# Mutating a nanobody against a MarR family protein

The target is a MarR family protein from Thalassoglobus.

Target sequence: MKSEYSEFVDTLTALNRTSRQFISEQYSEWNAVSESAAVLLKLLANEGTEQWTQTKLAQEMCVSESSLCTLIERLRGEQLLHRERDAIDRRKTRLTLTPQGHLAAEQISLTDRKIEATLQKHLSNEAKISLVDACQSLLDACKKSQLDGDLTRRAA

Starting nanobody, numbered sequentially along the chain: QVQLVESGGGLVQAGGSLRLSCVVSGSTFSKYSYGWYRQAPGKQRELVAAITNDGLTRYVDSVKGRFTISKDNAKKTVYLQMNSLKPEDTADYFCNLFNLFRARYQVWGQGTQVTVSS

Predicted starting complex, target first:
């Protein structure tokens, strides 16, 4: 029988895999919205994000610029967003949500609250705060390690 | 084969109320989102209210607090309750069926006229 001391990595991996599957299933029940589409629509619903370059947007979403370009074109074809050249700098593209895009983003946010309620309903507020803090610390550590590894590869 | 039939329009005095109905046939009613749009003479068609299959609603600012969108899955009917009507609400009102995340797919009704006299 496996020791509980190997559980940290095993539990983190299982949680990551299981939670992603659960979240993805909630979005697929809402007409097959991909996780990336949900993130982009929510970002574009916030004021100020229309000023972002596609490079910044891709960085915030942790996706490649080519993947973002494909996603933007798909959502534009579904009439969830508009793409227009910036009036001042024509190399820039401005992204705005259609009325249906805003409604879709609002529905995604409602789904996120339902997911949160389902996964956290037995956690105290103190436990939720502690969990978020711990997860953020792990994320920061992982990002720092990836950045350090990336710099090492470039130097070699 | 999906059909939307609006009813309930008419002439009403300012401050009055009307209830529009949109009966949907030829589809799985609860699977889709629905909207009410209006078009006044010389203006573009604009969204008035929408309701998702999950019941989330959205309203244009000019009707918030006065109009209520709702649906009855058993009757396959979408409603727009319009209270405190103003002359500015005078328009053709259209029911619309759409897929929330594939909004290119839309089906429209024929419309029903609402006239609000001062």
């Amino acid at each position: 029988m496996k020791s509980e001391y190997s559980e940290f990595v095993d539990t983190l991996t299982a949680l990551n895999r299981t939670s992603r599957q659960f979240i993805s299933e909630q979005y697929s029940e809402w007409n097959a919205v991909s996780e990336s589409a949900a993130v982009l629509l929510k970002l574009l619903a916030n004021e100020g994000t229309e000023q972002w370059t596609q490079t910044k947007l891709a960085q915030e979403m942790c996706v490649s610029e080519s993947s973002l370009c494909t996603l933007i074109e798909r959502l534009r074809g579904e009439q969830l967003l508009h793409r227009e050249r910036d009036a001042i700098d024509r190399r820039k593209t401005r992204l705005t949500l259609t009325p249906q895009g805003h409604l879709a983003a609002e529905q995604i946010s409602l789904t996120d609250r339902k997911i949160e309620a389902t996964l956290q309903k037995h956690l105290s507020n103190e436990a939720k705060i502690s969990l978020v803090d711990a997860c953020q610390s792990l994320l920061d550590a992982c990002k720092k390690s990836q950045l350090d590894g990336d710099l090492t590869r470039r130097a070699a | 084969q999906v059909q939307l039939v609006e009813s309930g329009g008419g002439l009403v005095q300012a401050g009055g109320s009307l209830r529009l109905s949109c009966v949907v046939s030829g589809s799985t009613f609860s699977k889709y989102s629905y909207g009410w749009y209006r078009q006044a003479p010389g203006k573009q068609r604009e969204l008035v209210a929408a309701i998702t299959n999950d019941g989330l609603t959205r309203y244009v600012d000019s009707v918030k607090g006065r109009f209520t969108i709702s649906k009855d899955n058993a009757k396959k009917t979408v409603y727009l309750q319009m209270n405190s009507l103003k002359p500015e609400d005078t328009a053709d009102y259209f029911c619309n069926l759409f897929n929330l995340f594939r909004a290119r797919y839309q089906v429209w009704g024929q419309g029903t006229q609402v006239t609000v006299s001062s």

All structures and binding effects described here are predicted by computation, and none has been measured.

1. What does Arg58→Pro in the nanobody's CDR2 do to the starting design? Result: it is strongly disfavored by the calculation, so the starting sequence remains the working design. Binder Arg58 lies against target His102, Leu103 and Glu106 and forms a salt bridge with that glutamate, whereas the mutant cannot be placed reliably on the target. Proline removes a long, charged side chain and also restricts the backbone, so lost contact and local distortion are both plausible causes.

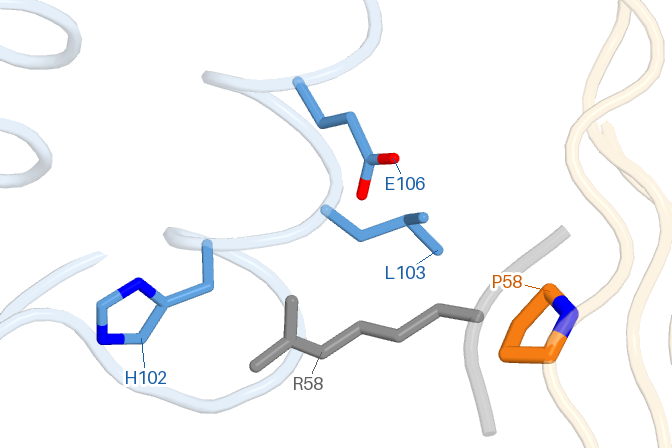
Arg58→Pro is shown with the old side chain in gray, the new one in orange, and target His102, Leu103 and Glu106 in blue. The close-ups each come from a single predicted structure, whose polar contacts are dashed; the text goes by what most predictions agree on, which may be fewer bonds.

2. How does Ala103→His in CDR3 fare? Result: it is predicted to diminish binding and is dropped. Binder Ala103 rests against target Gln100, and its backbone hydrogen-bonds to the backbone of target Glu78. With histidine, no dependable binding mode emerges. Where the two backbones approach this closely, an imidazole ring may be too bulky.

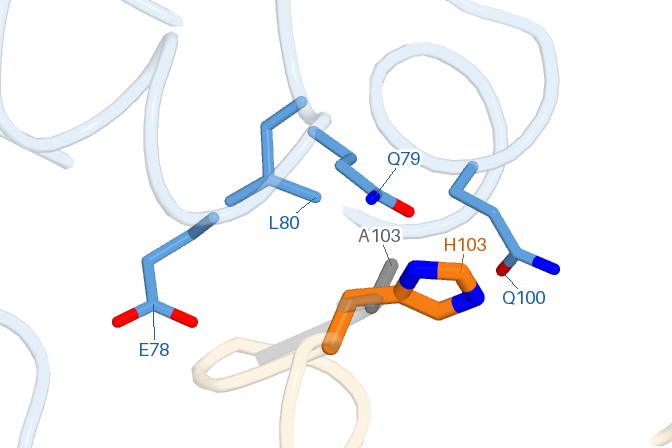
Ala103→His is shown with target Glu78, Gln79, Leu80 and Gln100.

3. What follows from adding a hydroxyl to CDR3 through Phe101→Tyr? Result: the mutation is computed to be about neutral, and the working design stays as it is. Binder Phe101 sits among target Trp30, Asn31, Val33, Ala104, Gln107 and Ile108, a largely hydrophobic patch with polar groups mixed in. Tyrosine loses Trp30 and Gln107 but keeps the others, while binder Arg104 gains a salt bridge to target Glu78. The patch appears to accept either ring, with gains and losses perhaps cancelling.

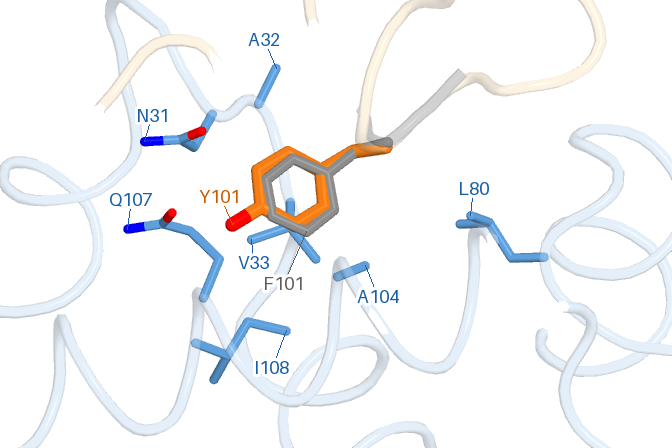
Phe101→Tyr is shown among target Asn31, Val33, Ala104, Gln107 and Ile108.

4. What happens when Leu56→Gly in CDR2 is combined with Leu100→Asn and Arg104→Ile in CDR3? Result: the mutant is computed to be highly unfavorable and is discarded. In the working design, binder Leu56 touches target Glu106 and Gln107, and binder Leu100 covers target Leu103, Ala104 and Gln107. Binder Arg104 hydrogen-bonds to the target backbone at Gly77 and Glu78. The mutant has no reliable placement. Stripping away both leucines probably costs packing, but that effect cannot be separated from the loss of the arginine.

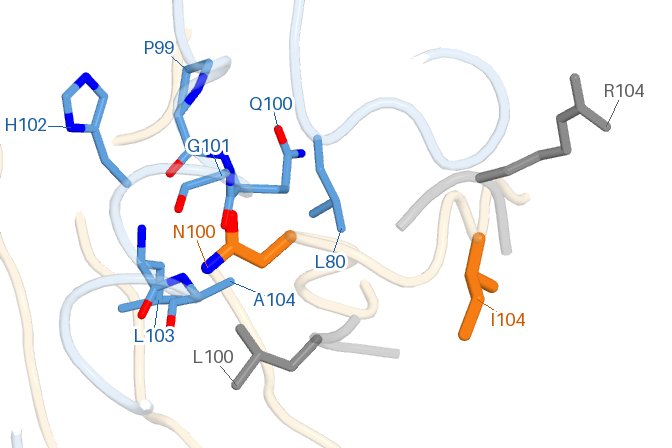
Leu100→Asn and Arg104→Ile are overlaid on the earlier design's pose, with target Leu80, Gln100, Leu103 and Ala104.

5. How do Asn53→Thr and Leu56→Met in CDR2 perform alongside Phe98→Glu in CDR3? Result: together they are predicted to diminish binding sharply, and none is kept. Beforehand, binder Asn53 only grazes target Trp30, binder Leu56 meets target Glu106 and Gln107, and binder Phe98 leans on target Gln100 and Leu103. The mutant's position is too uncertain for new contacts to be read. A carboxylate beside the target's leucine is a reasonable suspect, since burying a charge is costly, although the other mutations may contribute.

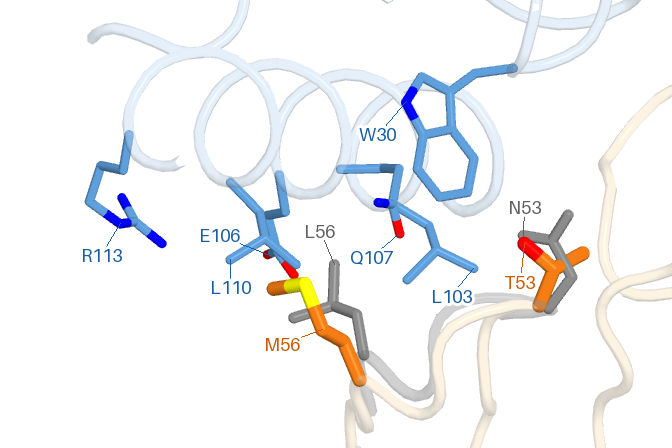
Leu56→Met and Asn53→Thr are overlaid on the earlier design's pose, with target Trp30, Glu106, Gln107 and Leu110.

6. What does Phe98→Ile in CDR3 do alone? Result: it is disfavored by the calculation, so phenylalanine stays. The ring contacts target Gln100 and Leu103, while the isoleucine mutant finds no convincing fit. Hydrophobicity alone seems insufficient at this position, perhaps because a shorter, β-branched side chain cannot match the reach and flat face of a ring.

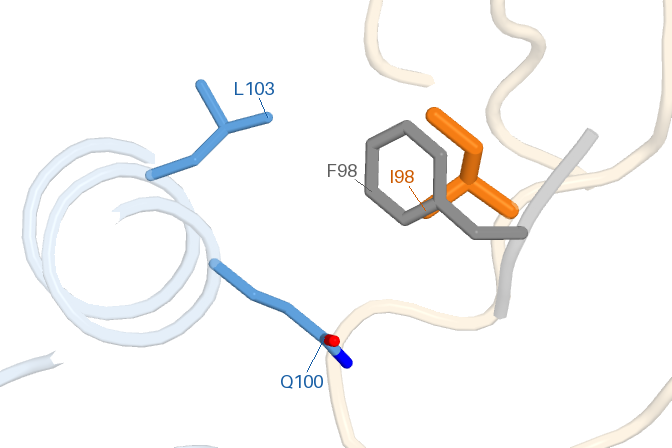
Phe98→Ile is shown beside target Gln100 and Leu103.

7. What is the effect of Asp54→Glu, which lengthens a CDR2 side chain by one methylene? Result: it is predicted to boost binding, and this mutant becomes the working design. Binder Asp54 makes a hydrogen bond to target Gln107 and a salt bridge to target Lys114. Glutamate makes neither and simply lies against Gln107. These contacts do not explain the gain, a reminder that visible polar bonds are an incomplete guide.

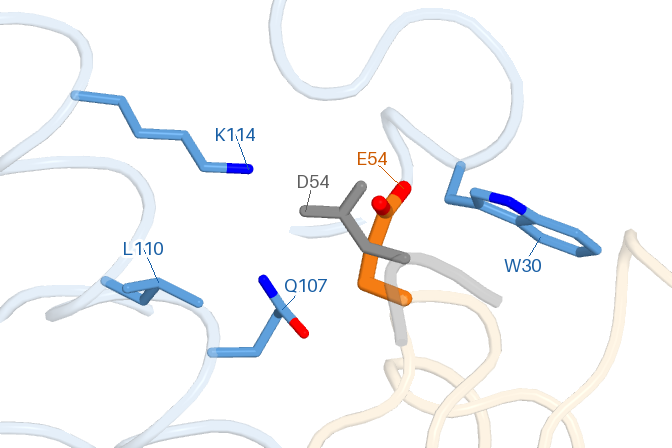
Asp54→Glu is shown with target Trp30, Gln107, Leu110 and Lys114.

8. What comes of Arg58→Trp in CDR2 together with Leu100→Val and Ala103→Glu in CDR3? Result: the combination is heavily disfavored by the calculation and is set aside. It removes the salt bridge from binder Arg58 to target Glu106 and shortens the side chain covering target Leu103, Ala104 and Gln107. No trustworthy complex results. The new glutamate also occupies a position that pairs with the backbone of target Glu78, so charge repulsion is possible, but no single mutation can be blamed.

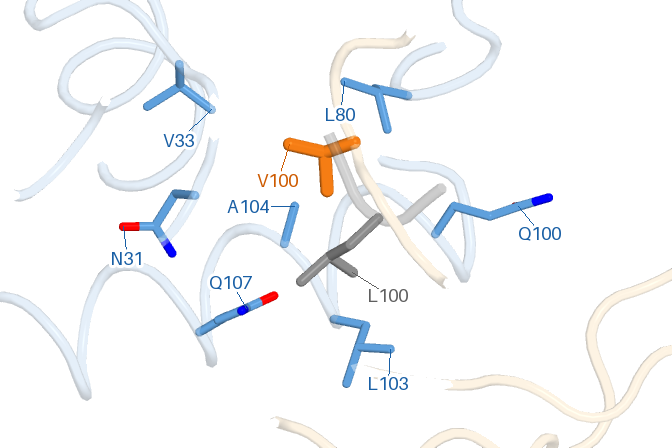
Leu100→Val is shown with target Asn31, Leu103, Ala104 and Gln107.

9. How does the design respond to Glu54→Lys and Arg58→Ser in CDR2, plus Arg102→Lys in CDR3? Result: the mutant is computed to be unfavorable and is not carried forward. Binder Lys54 touches target Trp30 and Gln107, and binder Lys102 maintains the contact with target Glu78. Binder Ser58, however, hardly reaches target Leu103 and Glu106, giving up arginine's packing and salt bridge. Elsewhere, binder Leu56 gains target Leu110, while binder Lys31 and Phe101 lose target Trp30 and Tyr27, respectively. The small serine is a plausible cause, though it is not tested alone.

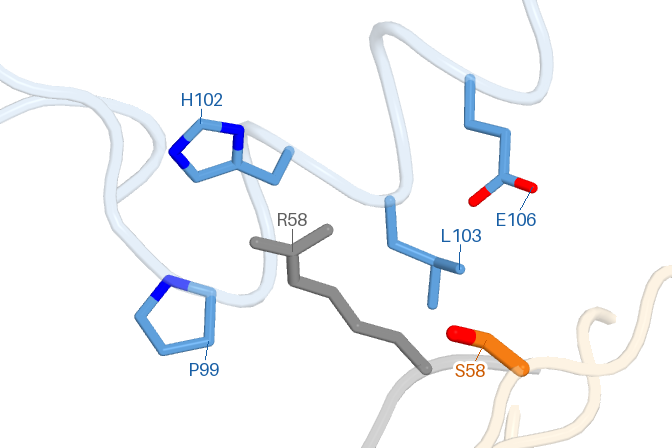
Arg58→Ser is shown with target Pro99, His102, Leu103 and Glu106.

10. What if CDR3 takes Leu100→Gly, Phe101→Tyr and Arg104→His at once? Result: predicted binding is greatly diminished, and the working design is unchanged. Glycine leaves no side chain to cover target Leu103, Ala104 and Gln107, and histidine replaces an arginine that lies along target Glu78. The mutant cannot be positioned with confidence. Because the tyrosine is neutral by itself in mutant 3, suspicion falls more on the other two mutations.

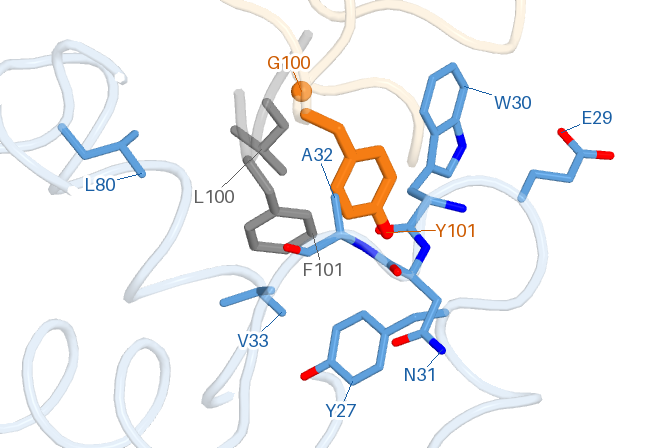
Phe101→Tyr and Leu100→Gly are overlaid on the earlier design's pose, with target Tyr27, Trp30, Asn31 and Val33.

11. Where do Asn53→Tyr and Leu56→Phe in CDR2, with Leu100→Arg in CDR3, take the design? Result: they are computed to be very unfavorable and are dropped. In the working design, binder Asn53 contacts target Trp30, and the two leucines lie along the target helix bearing Leu103, Ala104, Glu106 and Gln107. Every replacement is larger, and no reliable binding mode remains. Crowding may be responsible, as may arginine's charge on a nonpolar part of that helix.

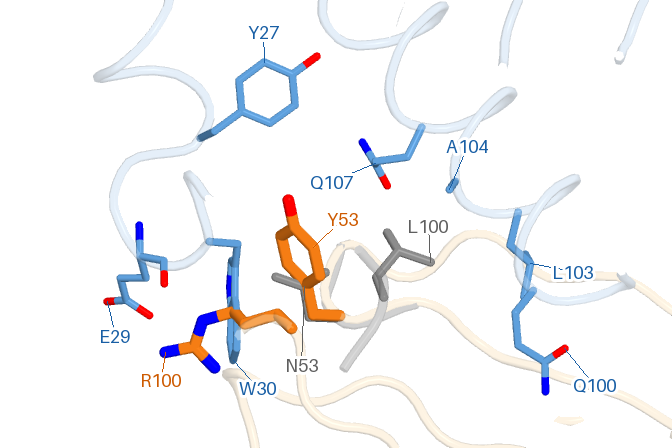
Leu100→Arg and Asn53→Tyr are overlaid on the earlier design's pose, with target Trp30, Leu103, Ala104 and Gln107.

12. What about Asn53→Asp in CDR2, joined by Asn99→Phe and Ala103→Pro in CDR3? Result: the mutant is favored by the calculation, and all three mutations enter the working design. Binder Asp53 exchanges contact with target Trp30 for a hydrogen bond to target Asn31. Binder Phe99 meets Trp30 as the asparagine does, but offers it an aromatic surface. Binder Pro103, which has no backbone NH, loses the hydrogen bond to target Glu78 yet nestles against target Glu78, Leu80 and Gln100. In addition, the backbone of binder Leu100 bonds to target Asn31, and binder Arg58 gains packing against target Glu106. Closer nonpolar fit may outweigh the lost bond, but the credit belongs to the whole set.

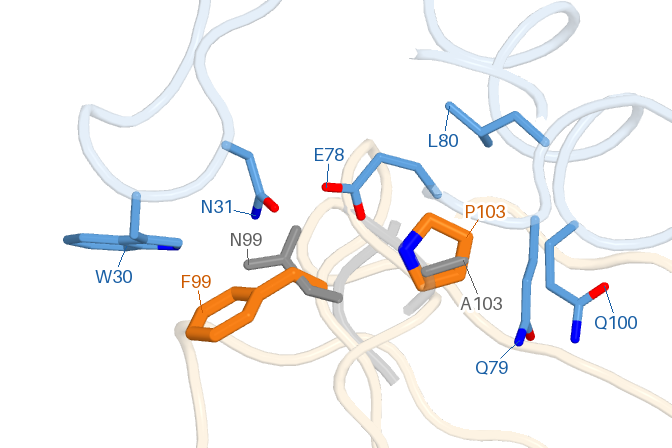
Ala103→Pro and Asn99→Phe are shown with target Trp30, Asn31, Glu78, Leu80 and Gln100.

13. How does Arg58→Tyr in CDR2 fare with Leu100→Val and Phe101→Tyr in CDR3? Result: the trio is predicted to boost binding and joins the working design. Binder Tyr58 gives up the salt bridge to target Glu106 and lies against target Pro99 and Leu103, nonpolar partners suited to a ring. Binder Val100 retains target Leu103 and Ala104 but loses target Gln107 and the backbone bond to target Asn31. Binder Tyr101 now makes such a bond, and adds target Ala32 and Gln107 to the contacts of phenylalanine. Meanwhile, binder Asp53 hydrogen-bonds to target Gln107, binder Phe99 reaches target Asn31, and binder Phe98 leaves target Leu103. The valine also appears in disfavored mutant 8, and Phe101→Tyr in mutants 3 and 10, so a group's outcome is a poor verdict on any one member.

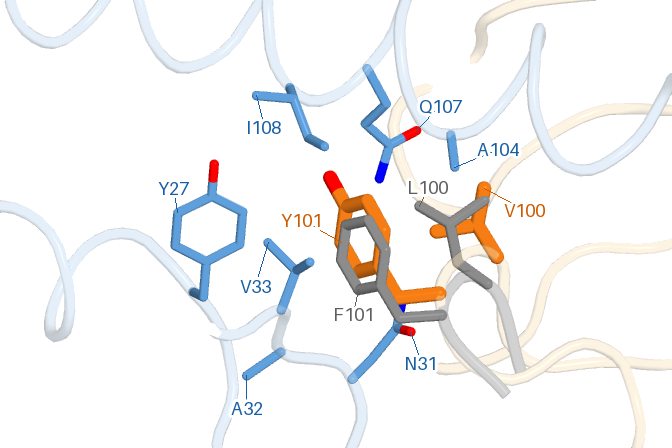
Phe101→Tyr and Leu100→Val are shown with target Tyr27, Asn31, Ala32, Val33, Ala104, Gln107 and Ile108.

14. What does Thr57→Ile in CDR2 do? Result: predicted binding is essentially unchanged, and threonine is retained. Either side chain only brushes target Leu103, so the added hydrophobic surface probably has little to act on.

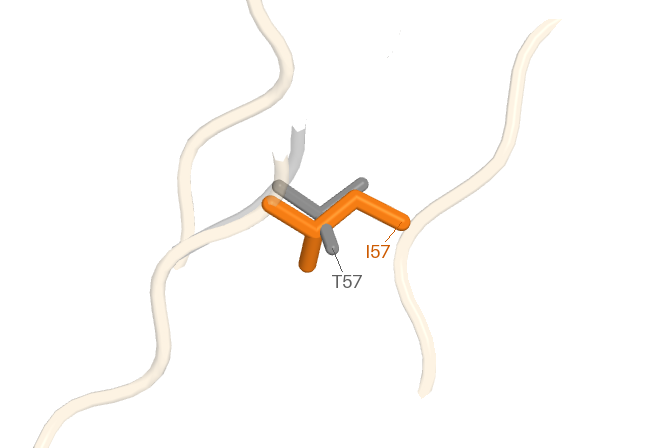
Thr57→Ile is shown with no target residue near enough to draw.

15. What happens with Glu54→Ala and Gly55→Asp in CDR2 and Phe98→Trp in CDR3? Result: the calculation neither favors nor disfavors the mutant, and the working design stands. Binder Ala54 still touches target Gln107, and binder position 55 makes no lasting contact before or after. Binder Trp98 reaches target Gln100, whereas the phenylalanine no longer has a steady partner. Binder Val100 shifts from target Leu103 to Gln107. These changes may each be small, or they may offset one another.

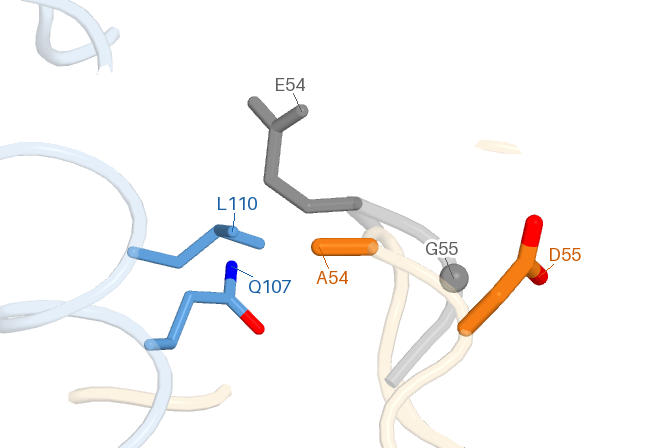
Glu54→Ala and Gly55→Asp are shown with target Gln107 and Leu110.

The best design overall is mutant 13, which carries Asn53→Asp, Asp54→Glu, Arg58→Tyr, Asn99→Phe, Leu100→Val, Phe101→Tyr and Ala103→Pro. The calculation strongly favors it over the starting nanobody, and its interface is predicted with confidence.

Final sequence: QVQLVESGGGLVQAGGSLRLSCVVSGSTFSKYSYGWYRQAPGKQRELVAAITDEGLTYYVDSVKGRFTISKDNAKKTVYLQMNSLKPEDTADYFCNLFFVYRPRYQVWGQGTQVTVSS

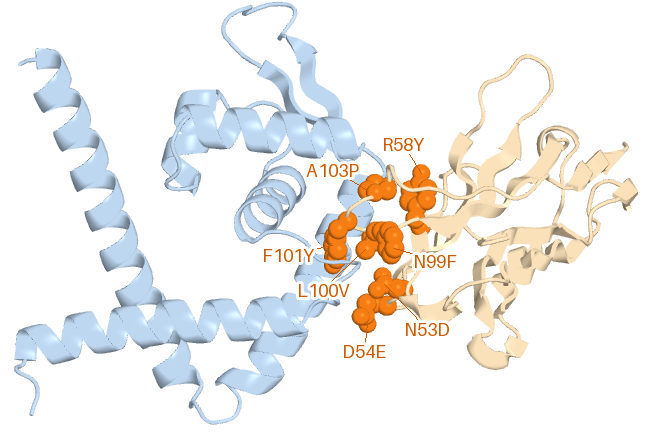
The whole final complex is shown with the target in pale blue, the binder in pale orange, and the side chains that differ from the start as orange spheres.

For this target, the predictions favor a CDR3 with a closely fitting, largely nonpolar center. Binder position 101 suits an aromatic ring that spans from the target loop at Tyr27 to Val33 across to the helix at Ala104 to Ile108. Beside it, the favored designs have leucine or valine at 100 over target Leu103 and Ala104. Phenylalanine at binder position 99 against target Trp30 and proline at 103 against target Leu80 are favored as part of a group, and binder Arg102 and Arg104 supply positive charge near target Glu78.

Outside CDR3, the predictions favor a substantial side chain at binder position 58 to cover target Leu103, with tyrosine serving even without a salt bridge. Binder Thr52, Asp53, Glu54 and Leu56 gather around target Gln107, and the framework's Tyr37 hydrogen-bonds to target Gln100.

The clearest binder residues to avoid, each disfavored alone, are proline at 58, isoleucine at 98 and histidine at 103. Glycine, asparagine or arginine at 100, glutamate at 98 or 103, serine or tryptophan at 58, and replacements of Leu56 or Arg104 occur only in disfavored combinations, so the predictions warn against them less firmly.